# Minibinder variants against a Bronvirus DUF3077 protein

The target is a DUF3077 domain-containing protein from Bronvirus. Its site combines a largely nonpolar helical surface, bordered by acidic side chains, with an exposed strand edge. The 65-residue binder meets it with three helices and a C-terminal strand.

Target sequence: MATTPKIESLPITIDNNPETETVTLTIPFEAALLVREAIIGLATELVSDNTFHENEKLSLVSSTAAINLGTLYHAMGKAGIQ

Starting binder sequence: MFRTLKENFQEIEKYPELKEFIVKRLAKRLKKKFKGFTEKQIEQIIRALFEALKLADKGLTIPPN

Predicted starting complex, target first:
Amino acid sequence: MATTPKIESLPITIDNNPETETVTLTIPFEAALLVREAIIGLATELVSDNTFHENEKLSLVSSTAAINLGTLYHAMGKAGIQ
Amino acid sequence: MFRTLKENFQEIEKYPELKEFIVKRLAKRLKKKFKGFTEKQIEQIIRALFEALKLADKGLTIPPN
């Protein structure tokens, strides 16, 4: 019995550089706007979800993360991804 | 101020049920905007973001093609 390969994966790579303490996410250009919208969408989820607001530790974590994701969203727009 | 994206996302990863809920809900919303991608491809992107963000200490680079 032959199975058809699933071709659902995008060619996405993640490279961790411990020398600079940075991570590079390499994505296809057609996905760049989707990634940017996912970043701000994730920030929105972190701010809006009641579970994050009802847990004091998570509320602080989610609020800080949302601010940093908004900064990344803005920086991507300045770099031409908009 | 004293927490990086890495530290914040490492903490969120301690709640895997919440992560999955966010991934599925966000993917459904993004699918409505980006019809050229399947919902699974969008989930892959969101999961890749989670992985990159919990590793990023000083910055995250998303170069264009």

All structures and binding effects here are computed, and none has been tested by experiment. Each design edits the best one so far, called the working design.

## 1. Q44L + L49P + N65E

With Q44L + L49P + N65E, the binder is predicted to bind far more weakly, and the start remains the working design. No reliable complex emerges, so only the old contacts offer clues. Binder Gln44 hydrogen-bonds to the backbone of target Leu10, binder Leu49 rests against target Ala38 and Ile39, and binder Asn65 touches target Phe29. Proline inside the third helix is a plausible cause, though it is not tested alone.

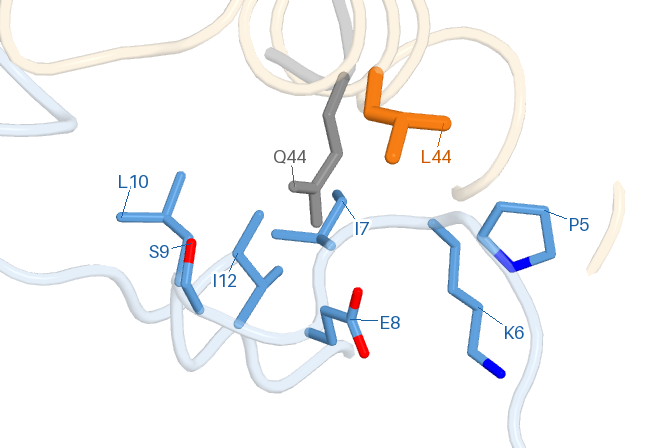
Q44L near target Ser9, Leu10 and Ile12, with the old side chain gray, the new one orange and target residues blue. In every panel, a dashed line is a polar contact in that particular model; a bond that most other predictions lack is treated as absent in the text.

## 2. L5V + F34D + L49Y

L5V + F34D + L49Y is also predicted to bind far more weakly and is dropped. Its placement on the target is uncertain. The edits shorten a side chain beside target Ala65, put a charge where binder Phe34 covered target Leu33, Leu34 and Glu37, and enlarge the residue facing target Ala38. Any of these could spoil the fit.

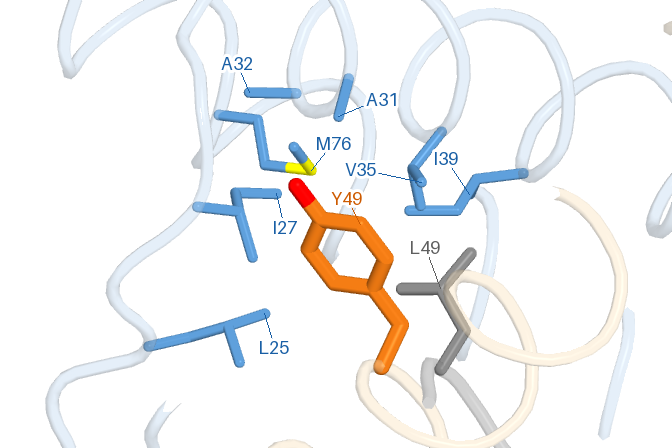
L49Y with target Ile27, Val35 and Ile39 among the residues shown.

## 3. L53F

L53F is predicted to bind more tightly and becomes the working design. In the binder's third helix, leucine reaches target Leu69, whereas phenylalanine reaches Leu72 as well. The larger ring probably fills this nonpolar patch better, outweighing the loss of a salt bridge between binder Glu11 and target Lys57.

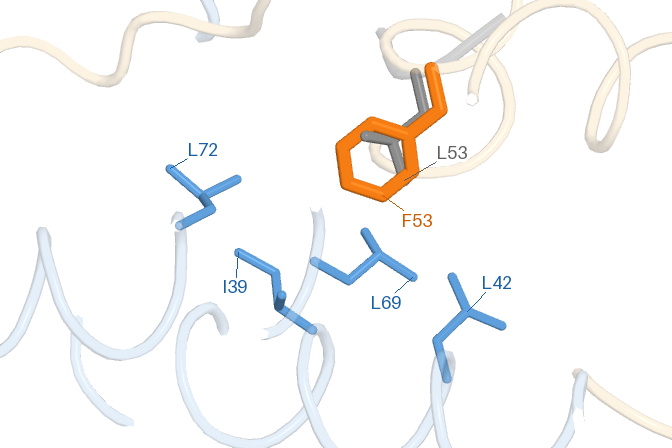
L53F among target Ile39, Leu42, Leu69 and Leu72.

## 4. P63L

P63L gives a design predicted to bind far more tightly, and it is carried forward. Both residues touch target Thr24 from the binder's strand, but leucine adds backbone hydrogen bonds with target Leu25 and Ile27. Proline has no amide hydrogen and restricts the backbone, so replacing it likely lets the strands pair further. The salt bridge to target Lys57 also returns.

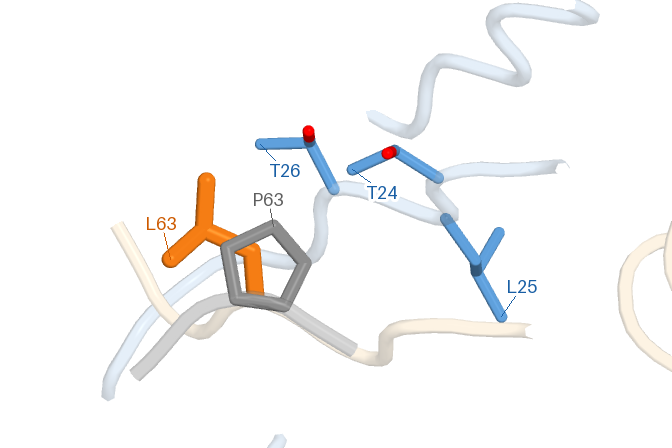
P63L alongside target Thr24, Leu25 and Thr26.

## 5. L60M

L60M leaves predicted binding about the same and is not kept. This strand side chain shifts from target Val23 to Leu25, apparently trading one nonpolar contact for another of similar worth.

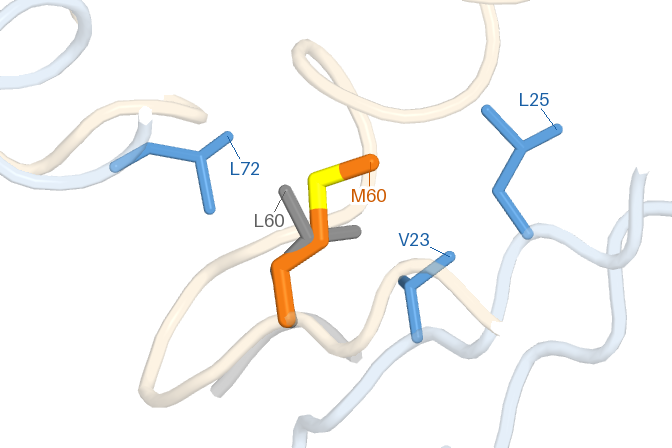
L60M with target Val23, Leu25 and Leu72.

## 6. F2S

With F2S, the binder is predicted to bind about as tightly, so the working design stands. Neither phenylalanine nor serine makes lasting contact with the target from this N-terminal loop position, which fits the outcome.

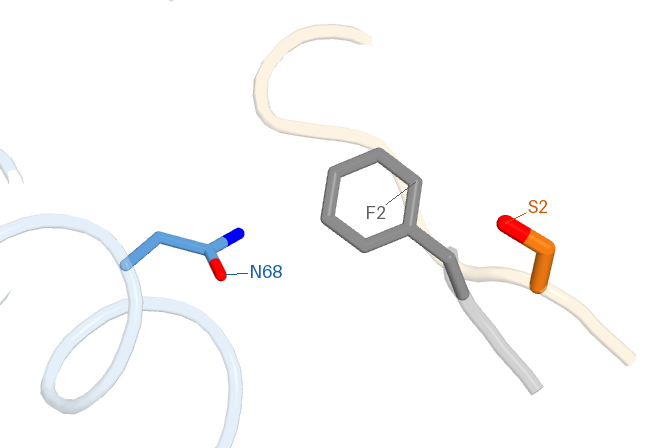
F2S shown with target Asn68.

## 7. F37A + I46V + N65I

F37A + I46V + N65I makes little difference to predicted binding and is set aside. Alanine gives up most of the loop contact that binder Phe37 makes with target Leu10, Glu30, Ala31 and Leu34, though a new backbone hydrogen bond between binder Gly36 and target Ile7 may compensate. Binder position 46 only grazes target Ala38 either way, and binder Ile65 preserves the backbone pairing with target Ile27 and Phe29.

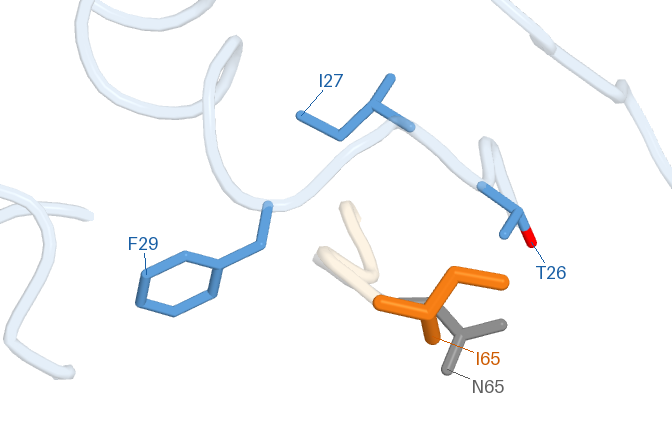
N65I beside target Thr26, Ile27 and Phe29.

## 8. F2S + K58E + L60Y

The F2S + K58E + L60Y design is predicted to bind far more weakly and is discarded. Binder Lys58 has a salt bridge and a backbone hydrogen bond with target Glu21; glutamate loses both and brings like charges together. Binder Tyr60 only brushes target Val23, which leucine sits against. Since F2S alone is neutral, the other edits are the likely causes, in unknown shares.

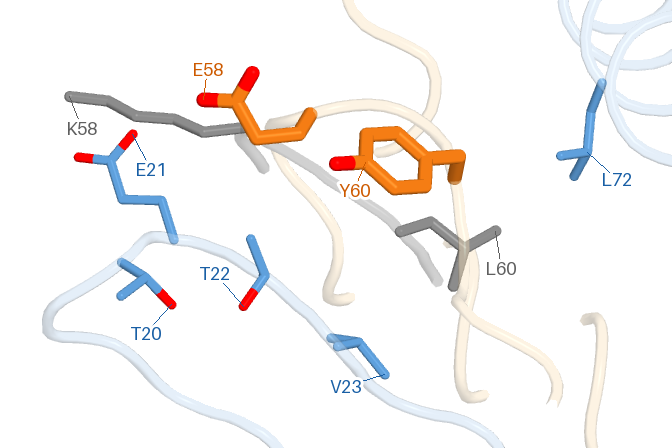
K58E + L60Y near target Glu21, Val23 and Leu72.

## 9. E51V

Predicted binding is essentially unchanged by E51V, which is not adopted. Valine in the third helix settles against target Ile14, which glutamate hardly reaches. Binder Phe53 meanwhile loses touch with target Leu42, perhaps cancelling the gain.

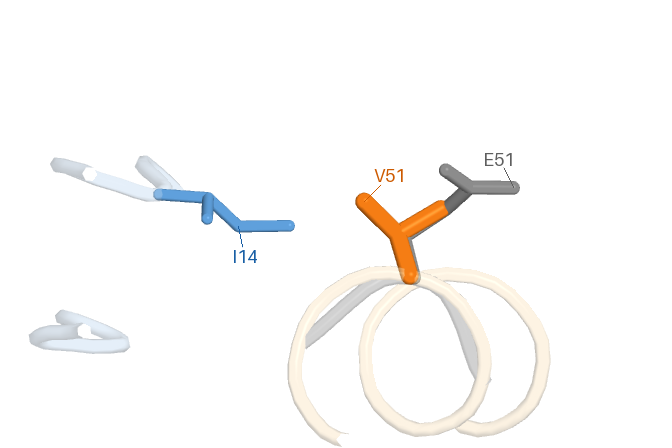
E51V next to target Ile14.

## 10. F34M

F34M is predicted to bind more weakly, so binder Phe34 stays. Its ring spans target Leu33, Leu34 and Glu37 from a loop, while methionine meets target Ala31 and Leu34. Farther away, binder Phe9 loses target Leu42, Ala65 and Leu69. The rigid ring may therefore help seat the binder as a whole.

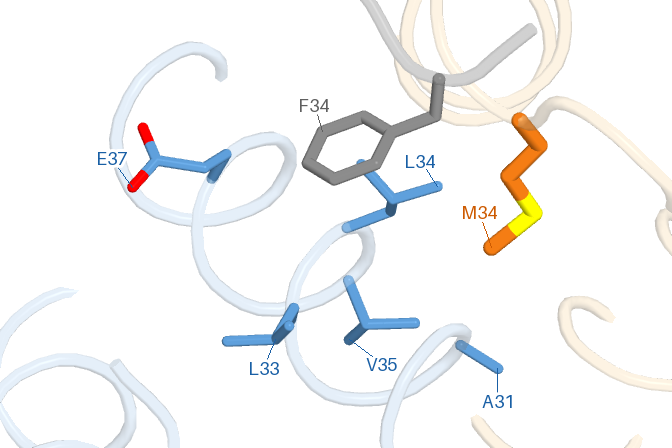
F34M with target Ala31, Leu33, Leu34 and Glu37.

## 11. F2V

F2V is predicted to bind about as tightly as the working design and is not retained. Valine, like the phenylalanine it replaces, finds no steady partner on the target.

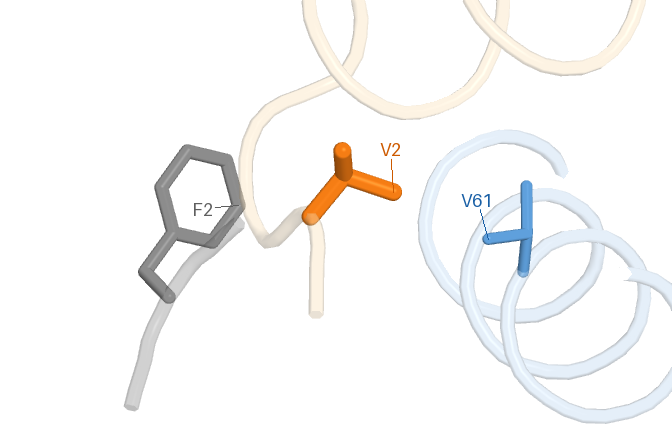
F2V with target Val61, the old binder overlaid on the new pose.

## 12. R3I + F37E + L63T

R3I + F37E + L63T leaves predicted binding level, and the working design is unchanged. Binder Ile3 lies more fully against target Asn68 than arginine does, while binder Glu37 retains only target Leu34 among the ring's partners. Binder Thr63 loses contact with target Thr24 but keeps the backbone bonds to Leu25 and Ile27. This suggests that the benefit of P63L lies mainly in the backbone, although the accompanying edits could mask a cost.

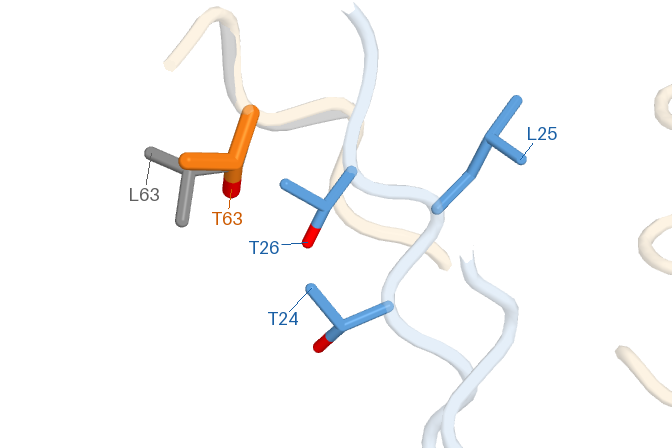
L63T alongside target Thr24, Leu25 and Thr26.

## 13. F2N

F2N has no clear effect on predicted binding and is left out. Asparagine forms no stable target contact either. Aromatic, branched and polar residues thus fare alike at binder position 2.

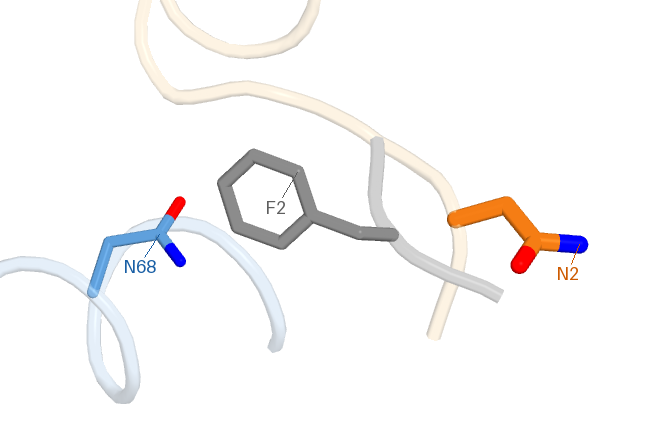
F2N shown with target Asn68.

## 14. F21R + D57G + L60I

F21R + D57G + L60I is predicted to bind more tightly and becomes the working design. In the second helix, binder Phe21 scarcely meets target Asp49, whereas arginine forms a salt bridge with it and hydrogen-bonds to target Thr51. Binder Gly57 removes a negative charge near target Glu21 and bonds to that residue's backbone. Binder Ile60 keeps target Val23 and adds Leu72. Each change is chemically reasonable, but none can be credited separately.

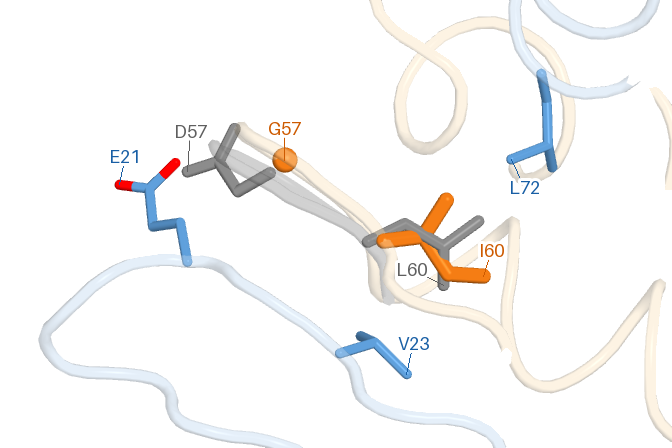
L60I + D57G near target Glu21, Val23 and Leu72.

## 15. L55M + K58R + I62M

With L55M + K58R + I62M, predicted binding stays about the same, and the edits are not kept. Binder Met55 still touches target Asn16, and binder Arg58 keeps the backbone bond with target Glu21. Binder Met62 loses target Ile27 but holds Leu25, Leu72 and Met76. These conservative swaps seem to preserve the necessary chemistry.

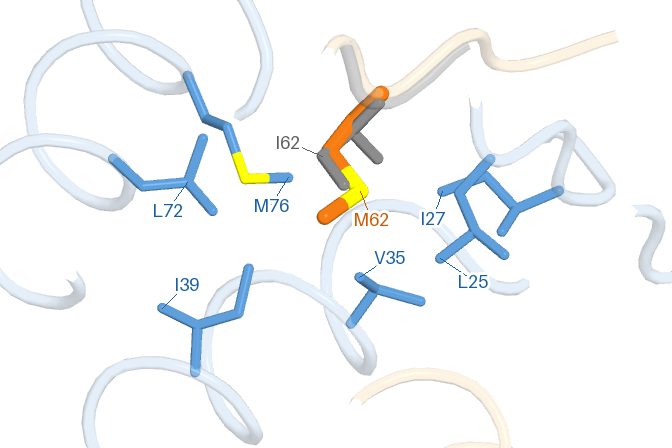
I62M among target Leu25, Ile27, Leu72 and Met76.

## 16. N8D + T38S + Q44E

N8D + T38S + Q44E is predicted to bind comparably and is passed over. In the first helix, binder Asp8 keeps a hydrogen bond to target Thr64 and exchanges the one to Asn68 for one to the Ala65 backbone. Binder position 38 stays out of steady contact. Binder Glu44 retains target Ser9 but loses Ile12 and the bond to the Leu10 backbone, suggesting that those contacts are dispensable here.

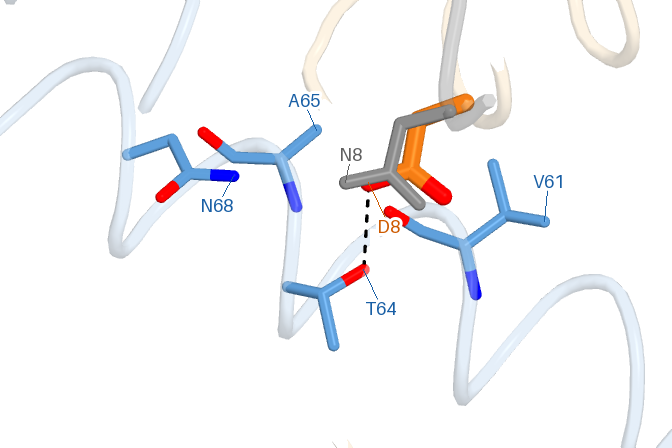
N8D with target Val61, Thr64, Ala65 and Asn68.

## 17. M1I + E11S + L18V

M1I + E11S + L18V is predicted to bind far more weakly and is rejected. Binder Ser11 loses glutamate's salt bridge to target Lys57 and most of its contact with Val61. Binder Val18 keeps target Thr51 and Phe52 but no longer reaches Asp49. The binder's N-terminus also shifts, with position 1 leaving target Leu60 for Asn68 and Thr71. Shortening the helical side chains may be costly, but no edit is isolated.

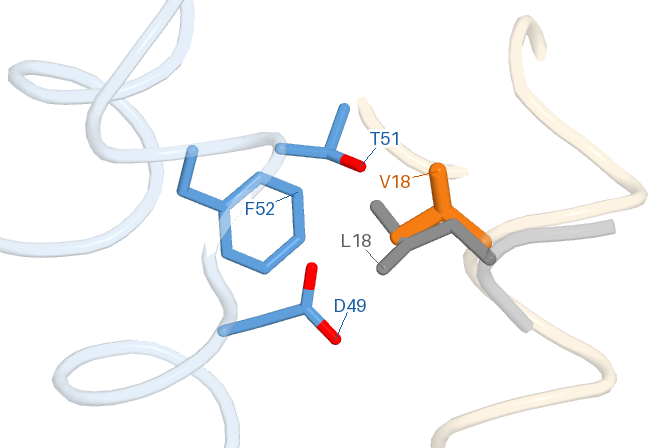
L18V beside target Asp49, Thr51 and Phe52.

## 18. N8V

N8V is neutral for predicted binding, so binder Asn8 remains. Valine covers the same target Val61, Thr64 and Ala65 without asparagine's hydrogen bonds to Thr64 and Asn68. Occupying this space may matter more than bonding within it.

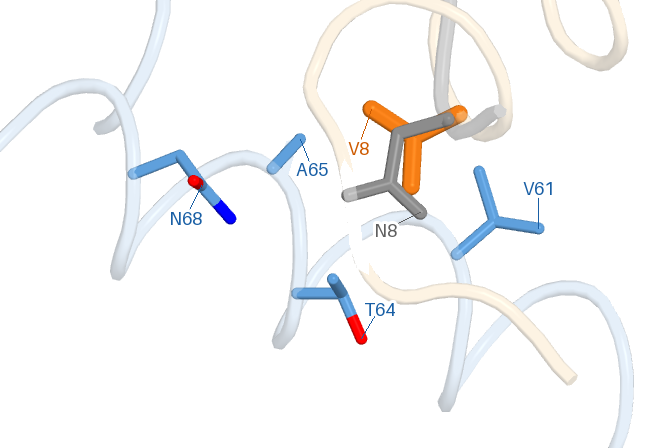
N8V with target Val61, Thr64, Ala65 and Asn68.

## 19. Y15F

Y15F is predicted to bind about equally well and is not carried forward. Either ring leans on target Leu58 from the loop after the first helix, so the hydroxyl appears unnecessary.

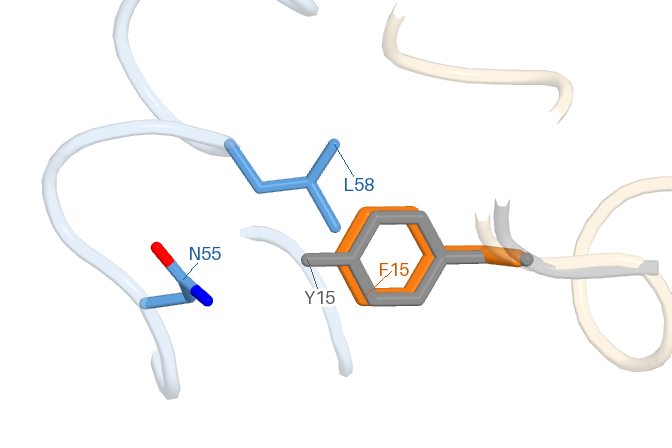
Y15F near target Asn55 and Leu58.

## The final design

The best overall is design 14, which carries F21R + L53F + D57G + L60I + P63L. It is predicted to bind far more tightly than the start, and its interface is modelled with confidence.

Final binder sequence: MFRTLKENFQEIEKYPELKERIVKRLAKRLKKKFKGFTEKQIEQIIRALFEAFKLAGKGITILPN

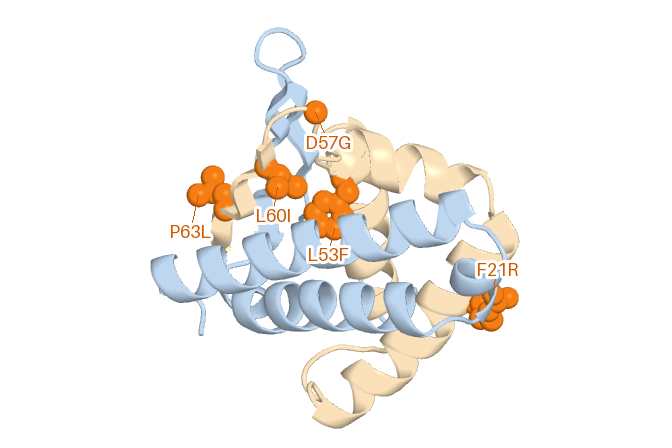
The whole final complex, with the target pale blue, the binder pale orange and side chains that differ from the start as orange spheres.

## What this target wants from a binder

The predictions favor a binder strand, positions 59 to 65, whose backbone pairs with the target from Glu21 to Phe29. Position 63 needs a residue free to join that pairing, such as leucine or apparently threonine. Binder positions 60 and 62 suit isoleucine or similar nonpolar side chains, facing target Val23, Leu25, Leu72 and Met76.

On the helical surface, they favor phenylalanine at binder position 53, against target Leu69 and Leu72, and at position 34, against target Leu33 and Leu34. Binder Leu49, Leu18 and Glu11, which pairs with target Lys57, are prudent to keep, though the evidence comes from combined edits. Binder positions 2, 8, 15, 37 and 51 tolerate the replacements tried.

Along the acidic border, the best model places binder Arg21, Arg25, Arg29 and Lys33 opposite target Asp49, Glu45 and Glu37, although only position 21 is varied. The predictions argue against proline at binder position 63 and, less directly, against proline or tyrosine at 49, aspartate at 34, tyrosine at 60, and acidic residues at 57 or 58 beside target Glu21.